Reshaping an antibody Fv against a Fictibacillus universal stress protein

The site on this universal stress protein from Fictibacillus poses a mixed chemical problem. An exposed proline and phenylalanine offer a small nonpolar patch, but around them lie acidic and basic side chains that are costly to bury without partners. A binder has to cover the one while accommodating the others.

Target: MNVYKNILVAVDGSKGAETAFDRAVAVALRNEASLMLAHVIESSLNIPREYSGGLRTQSIEKSEAWADQLLNNFKIKAIERGVKDVRTKIAMGTPKVEIIKGIAPFNSTDLIICGATGTNALQRIFIGSVSEYISRNASCDVLIVRE

Starting Fv: VH: DVQLQESGPSLVKPSQTLSLTCSVTGDSIRRDQWSWIRKFPGNRLEYMGYVDNGGDSKYNPSLKSRISITRDTSKNQYYLDLNSVTTEDTATYYCANWEGTYWGQGTLVTVSA VL: DIVLTQSPATLSVTPGNSVSLSCRASQSIGISLHWYQQKSHESPRLLIKAASERASGIPSRFSGSGSGTDFTLSINSVETEDFGMYFCQQTYSTLKTFGGGTKLEIK

Folding the sequences together gives this model.
């Protein structure tokens, strides 16, 4: 019996995200589910004010290009492993809010998969702040993948 | 400021292909997913489909055999092609981003002999 | 197919009064329900996303509630600029659909 139809995995290039991705592919195959690969570019990126507009635009374009490459690489891997419906989404904003309010409801998400920790090495707790927030505030099932 | 603008013919003959362009300014079309929506006479809205960040498209099943949505990231444009139109395809056509926060002004396309 | 039934079809109101618009889904759609406003000769404008979250720049007199199958858009103290069409949209399924709309008009 297939439980999940639409799976969302949040990725940020960390090893935790790679582990979460591997689990998401396995769950998607078992459930014959679609897989959405999402990355949120933080809108609070610190850019010097002297370069408003133009420099901020260039920084965003570099972040978009990096995110596009990251997501396409994961997409290729998922397709090679047999996931039939793989899509990507790049969003701008606060990652924990965008995942549960901006992406998941618009993607019909019934399972969010995220790693236990992210890229923030300064906050070494059992579950990263983004994953903790998502697990408490999402309106669908959440799977937190430990390394 | 993100702005979307539809362009294309306002009159198309039955059996022809309706081709529309959405020009996007103020943001890269790589940042979002981009949709076509139409409004029929009588105020009924129909979601036609979208193209995602990777350039793959998804379509309303009722249009699947006739519709194509594509993009050109170098021109920052995306396109609607609707084949084999009939008078029932007369509608106002809108381009919009995935979440519906930005919309074009809409373009009325009449299908008439 | 997920059908969205909006009621009433037309709602007449005197400016300053409050109203509620209903959208009912033919199956549970969680919170994947969004509300749009469309005035004559204008493009649709997103008001509420994910059942209850106001979109950027939307006045606080607009609010949304509900989950599952029954959803409500509330407008407190209707202003003359609020008259027009209101549509709900579901994004729970790949076949995204709109409701038939509610026309809000001056009484």
């Amino acid at each position: 019996m297939n439980v999940y139809k639409n799976i969302l995995v949040a990725v940020d290039g960390s090893k935790g995200a790679e582990t979460a991705f591997d689990r998401a592919v396995a769950v998607a195959l078992r459930n014959e589910a679609s897989l959405m690969l999402a990355h949120v570019i933080e809108s609070s990126l610190n850019i010097p004010r002297e370069y408003s507009g133009g420099l901020r635009t260039q920084s965003i374009e570099k972040s978009e290009a990096w995110a596009d490459q990251l997501l396409n690489n994961f997409k290729i891997k998922a397709i090679e492993r047999g996931v039939k419906d793989v899509r990507t989404k790049i969003a701008m904003g606060t990652p924990k809010v965008e995942i549960i309010k901006g992406i998941a409801p618009f993607n019909s998400t019934d399972l969010i998969i995220c790693g236990a920790t992210g890229t923030n090495a300064l906050q070494r707790i059992f579950i990263g702040s983004v994953s903790e927030y998502i697990s408490r505030n999402a309106s669908c099932d959440v799977l937190i993948v430990r390394e | 400021d993100v702005q979307l603008q539809e362009s294309g013919p306002s009159l198309v003959k039955p059996s022809q292909t309706l081709s529309l362009t959405c020009s996007v300014t103020g943001d890269s079309i790589r940042r979002d997913q981009w949709s076509w929506i139409r409004k029929f006479p009588g105020n009924r809205l129909e979601y036609m489909g979208y193209v995602d960040n990777g350039g793959d498209s998804k379509y309303n099943p009722s249009l699947k055999s006739r519709i194509s949505i594509t993009r050109d990231t170098s021109k920052n444009q995306y396109y609607l092609d609707l084949n084999s139109v009939t008078t029932e395809d007369t509608a106002t056509y809108y381009c919009a981003n995935w979440e519906g926060t930005y919309w074009g002004q809409g373009t009325l396309v009449t299908v008439s002999a | 197919d997920i059908v969205l039934t909006q009621s009433p079809a037309t709602l007449s109101v005197t400016p300053g009064n409050s109203v509620s618009l209903s959208c009912r889904a033919s199956q549970s759609i969680g919170i994947s329900l969004h509300w749009y406003q469309q005035k004559s000769h204008e493009s649709p404008r997103l008001l509420i996303k994910a059942a209850s979250e106001r979109a950027s720049g939307i006045p606080s007199r607009f609010s949304g509630s509900g989950s599952g199958t029954d959803f409500t858009l509330s407008i407190n103290s209707v202003e003359t600029e609020d008259f027009g069409m209101y549509f709900c949209q579901q994004t729970y399924s790949t076949l995204k659909t709109f409701g038939g709309g509610t026309k809000l008009e001056i009484k």

All structures and binding outcomes here were computed, and none was measured at the bench. Binder residues carry H: or L: for the heavy or light chain, and target residues have no prefix. Numbering is sequential along each chain rather than by an antibody scheme.

In the starting model, the light chain and CDR-H3 gathered around P105 and F106, while CDR-L3 hydrogen-bonded to S108. The heavy chain added salt bridges to E64, K75, D85 and K89. Each mutant was compared with the reference, the best design up to that point.

1. H:N53T+L:I31N was a large predicted regression from the reference. H:N53 in CDR-H2 had only grazed T88 and K89, whereas L:I31 in CDR-L1 had rested against P105 and S139. The mutant could not be placed with confidence. A polar amide is probably a poor substitute for isoleucine against a proline ring, but this pair could not apportion the blame.

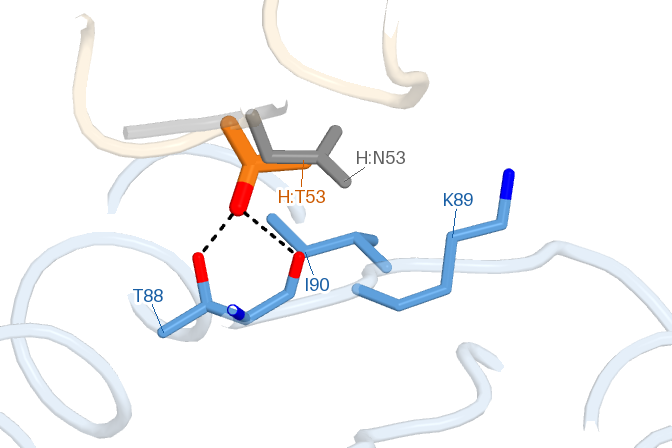
H:N53T is shown near T88, K89 and I90, with the old side chain gray, the new one orange and target residues blue. These views use one predicted model apiece and draw its polar contacts as dashes; only those that persist from model to model count as bonds in the text.

2. Given H:Q33E+L:T91I, the model expected greatly diminished binding and settled on no reliable pose. H:Q33 in CDR-H1 had brushed M36, T88 and K89. L:T91 in CDR-L3 had been central, hydrogen-bonding to the P105 backbone, packing against F106 and reaching S108 through a backbone hydrogen bond. Isoleucine removes the hydroxyl and adds bulk, a plausible cause, although the new heavy-chain charge may also have mattered.

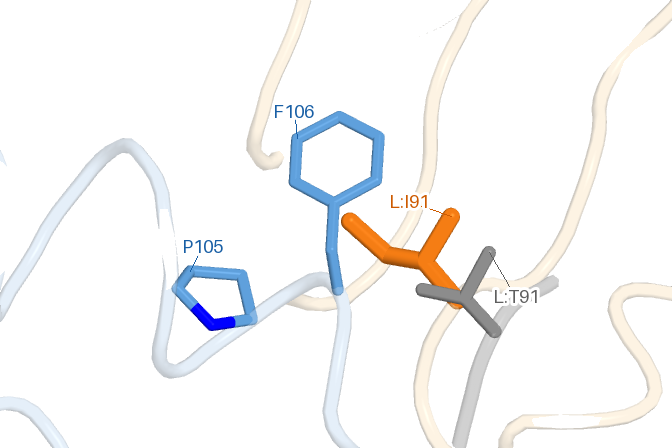
L:T91I is overlaid on the reference pose beside P105 and F106.

3. L:S32W meant a probable severe impairment. This CDR-L1 serine had sat against P105 and hydrogen-bonded to its backbone, and with tryptophan the docking became uncertain. The likely reading is that an indole could neither fit the serine's space nor reproduce its bond.

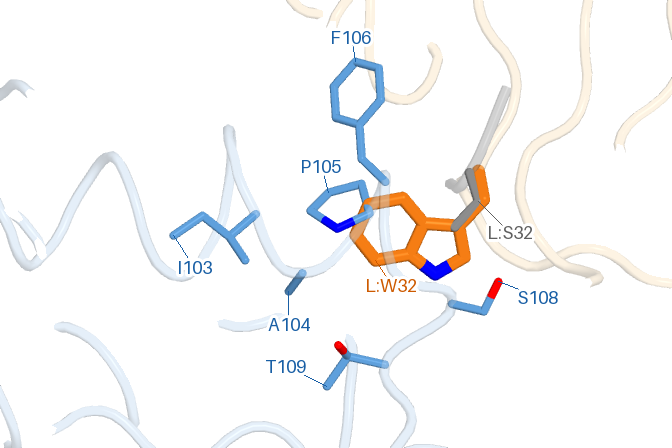
L:S32W is overlaid on the reference pose among I103, A104, P105, F106, S108 and T109.

4. H:N53T alone was a predicted regression, though milder than the pair in mutant 1, implying that L:I31N had done additional harm there. Again no dependable pose emerged. The asparagine's glancing contacts with T88 and K89 hardly explain this; perhaps a β-branched residue disturbed the shape of CDR-H2.

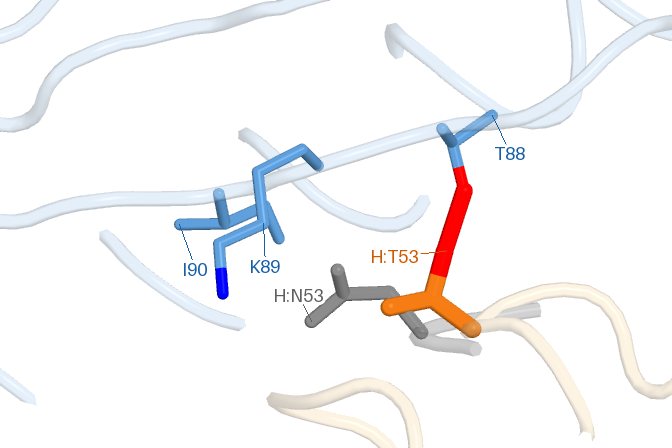
H:N53T is shown beside T88, K89 and I90.

5. With L:S93L, expected binding fell steeply. The CDR-L3 serine had made a backbone hydrogen bond to S108, and the mutant had no convincing placement. Leucine has the same main-chain groups, so its bulk or greasiness may have kept the loop from approaching closely.

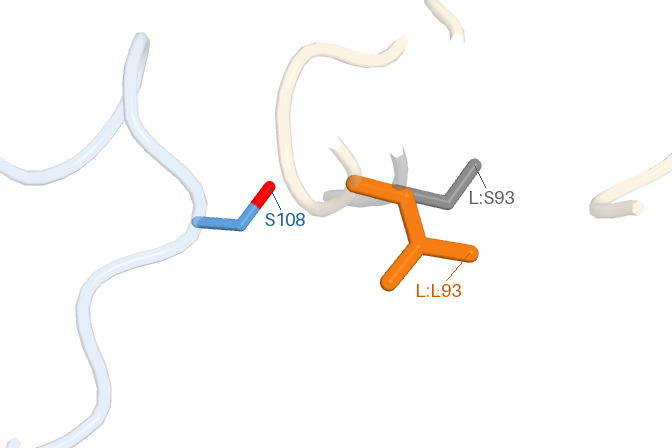
L:S93L is overlaid on the reference pose next to S108.

6. L:Y92K gave a probable improvement and became the reference. Lysine kept the backbone hydrogen bond to S108 that tyrosine had made from CDR-L3, while elsewhere the salt bridge between H:D56 and K75 disappeared. These contacts do not account for the gain. They do suggest that the aromatic ring was dispensable, even between two neighbours where changes had fared badly.

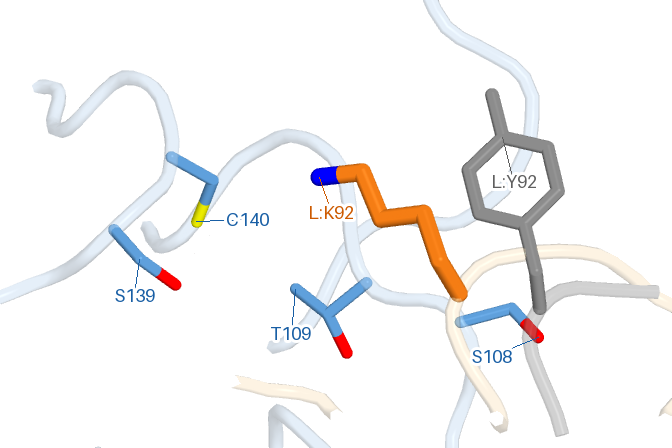
L:Y92K is shown with S108, T109, S139 and C140.

7. H:Y50P+L:T91N was predicted to fall far below the new reference. H:Y50 in CDR-H2 had hydrogen-bonded to R87, and L:T91 had engaged P105, F106 and S108; the mutant yielded no trustworthy complex. Proline could have distorted the heavy-chain backbone, and asparagine, though polar, lacks threonine's shape. Either change might have been responsible.

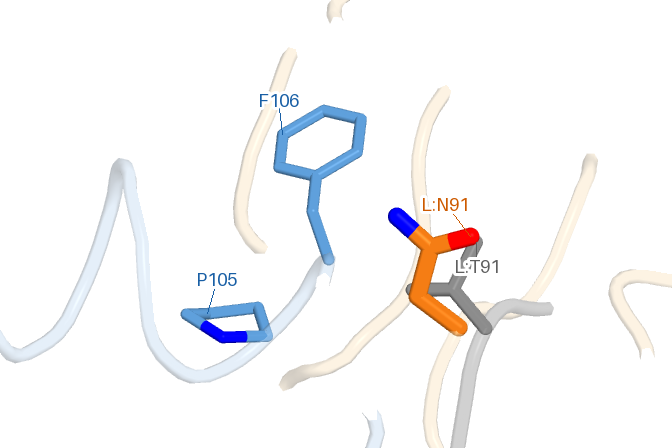
L:T91N is overlaid on the reference pose beside P105 and F106.

8. Given L:T91R, the model expected much weaker binding. The threonine's close fit against P105, F106 and S108 gave way to an unresolved pose, and this time the change stood alone. Together with the isoleucine and asparagine mutants, this suggested a tight space suited to a small hydroxyl-bearing residue, with little room for a long, charged one.

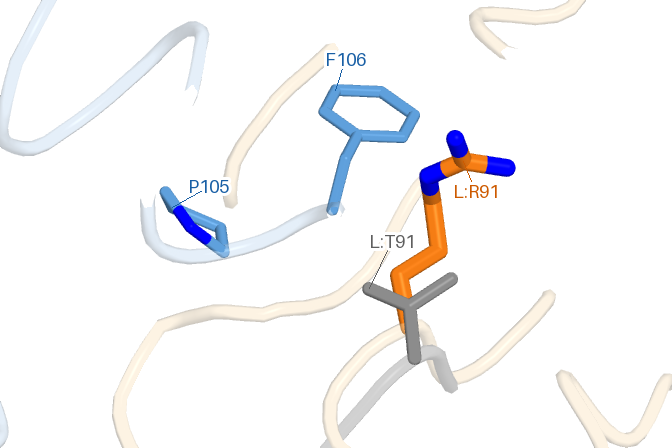
L:T91R is overlaid on the reference pose beside P105 and F106.

9. H:Y50L+L:S56W was a probable improvement, and both changes were carried forward. Leucine gave up the tyrosine's hydrogen bond to R87 and made no persistent contact. In CDR-L2, where serine had not engaged the target, tryptophan lay against I47, P48 and Y51. H:D27 also gained a salt bridge to R49, and H:W98 added packing against M36 and N107. Covering a nonpolar stretch of target loop with an indole is the appealing explanation, but neither change was tested alone.

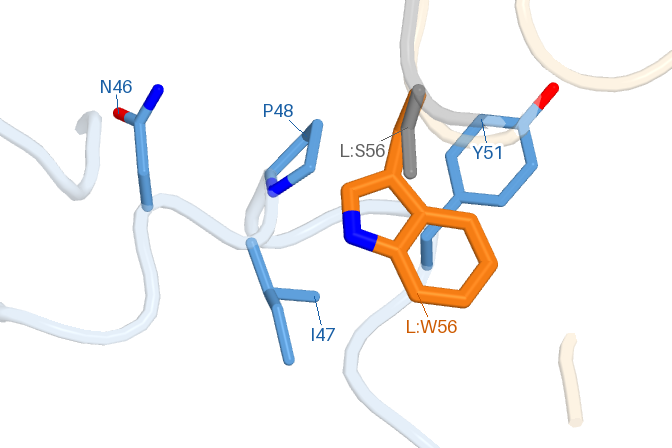
L:S56W is shown with N46, I47, P48 and Y51.

10. H:T101Y was a predicted advance and became the reference. The CDR-H3 threonine had already packed against E50 and Y51; tyrosine kept both contacts and added a hydrogen bond to E50. Elsewhere, H:N53 gained a hydrogen bond to T88, and H:E99 no longer sat close to the like-charged E50. A ring bearing a donor seems well matched to adjacent aromatic and acidic residues.

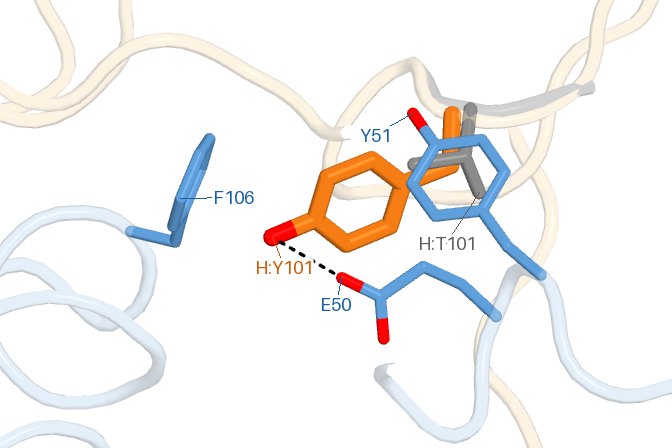
H:T101Y is shown with E50, Y51 and F106.

11. When L:S32W was made on this reference, expected binding again dropped sharply. The serine had still packed on P105 and bonded to its backbone, and the tryptophan again left the complex ill-defined. The gains elsewhere apparently could not offset crowding here.

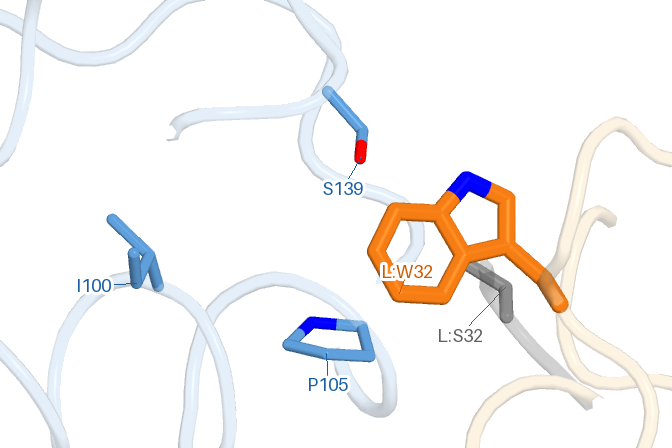
L:S32W is shown with I100, P105 and S139.

12. H:R31Y brought a probable major impairment, with no credible pose. The CDR-H1 arginine had formed a salt bridge with E64 while lying uncomfortably near R49 and R56. Tyrosine would relieve that repulsion but forfeit the ion pair, which by inference was worth more.

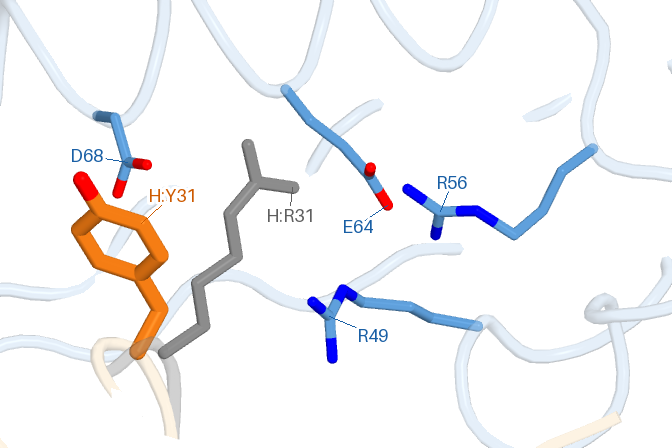
H:R31Y is overlaid on the reference pose among R49, R56, E64 and D68.

13. L:S93Q was a large predicted step back. Glutamine retained the serine's backbone hydrogen bond to S108, but the Fv shifted, losing the hydrogen bonds from H:Q33 to R87 and from H:N53 to T88. Since both polar glutamine and nonpolar leucine fared poorly here, size was the likelier problem.

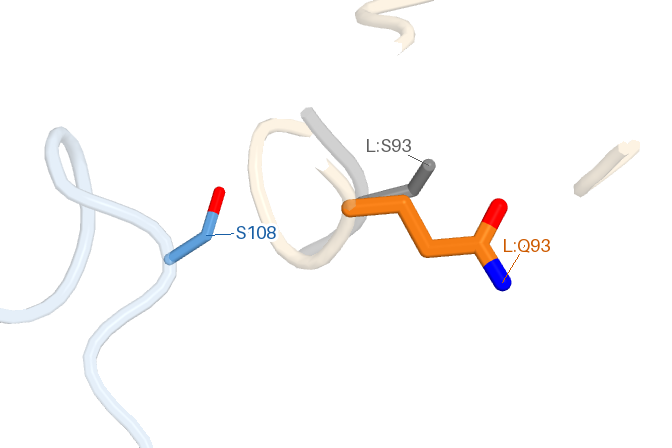
L:S93Q is shown next to S108.

14. Given H:Y101E, the model expected diminished binding. Tyrosine's packing on E50 and Y51 and its hydrogen bond to E50 vanished, and glutamate found no lasting partner. H:W98 picked up K89 and I103, but the H:Q33 and H:N53 hydrogen bonds were lost. Unlike threonine or tyrosine, a carboxylate was probably repelled by E50.

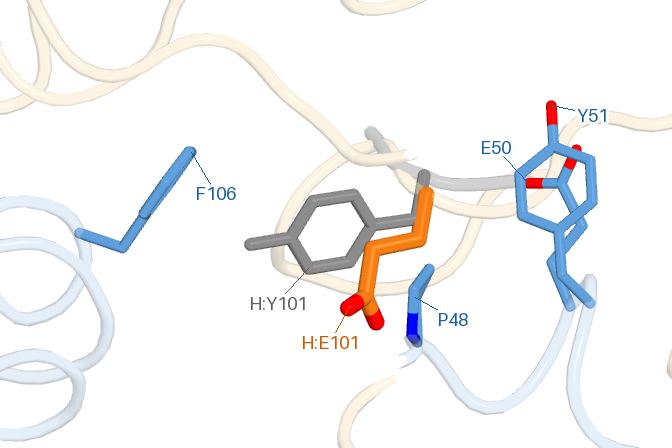
H:Y101E is shown with P48, E50, Y51 and F106.

The best design was mutant 10, carrying H:Y50L+H:T101Y+L:S56W+L:Y92K. It was predicted to bind far better than the starting Fv, with moderate confidence in the modelled interface.

Final Fv: VH: DVQLQESGPSLVKPSQTLSLTCSVTGDSIRRDQWSWIRKFPGNRLEYMGLVDNGGDSKYNPSLKSRISITRDTSKNQYYLDLNSVTTEDTATYYCANWEGYYWGQGTLVTVSA VL: DIVLTQSPATLSVTPGNSVSLSCRASQSIGISLHWYQQKSHESPRLLIKAASERAWGIPSRFSGSGSGTDFTLSINSVETEDFGMYFCQQTKSTLKTFGGGTKLEIK

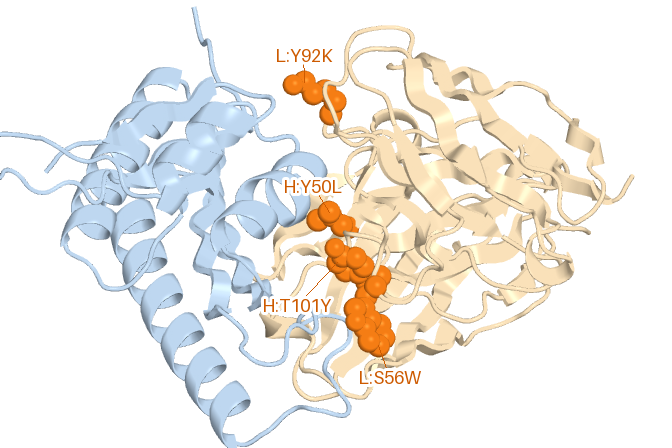
The final complex is shown with the target pale blue, the binder pale orange and side chains that differ from the start as orange spheres.

The predictions favor a close-fitting centre around P105, F106 and S108. That means small hydroxyl-bearing residues at L:32, L:91 and L:93, nonpolar L:I31 against P105, and H:W98 and L:H34 against F106. L:92 bonds through its backbone, and lysine was preferred there to tyrosine.

At the edge, they favor aromatics along the loop from I47 to Y51: tyrosine at H:101 and, less certainly, tryptophan at L:56, which arrived together with leucine at H:50. They also favor keeping H:R31 opposite E64 and asparagine at H:53 beside T88. Salt bridges to R49, D85, K89 and K101 completed the modelled interface, though they were not individually probed. What the predictions argue against is added bulk at the three small central positions, loss of the positive charge facing E64, and an acid at H:101 facing E50.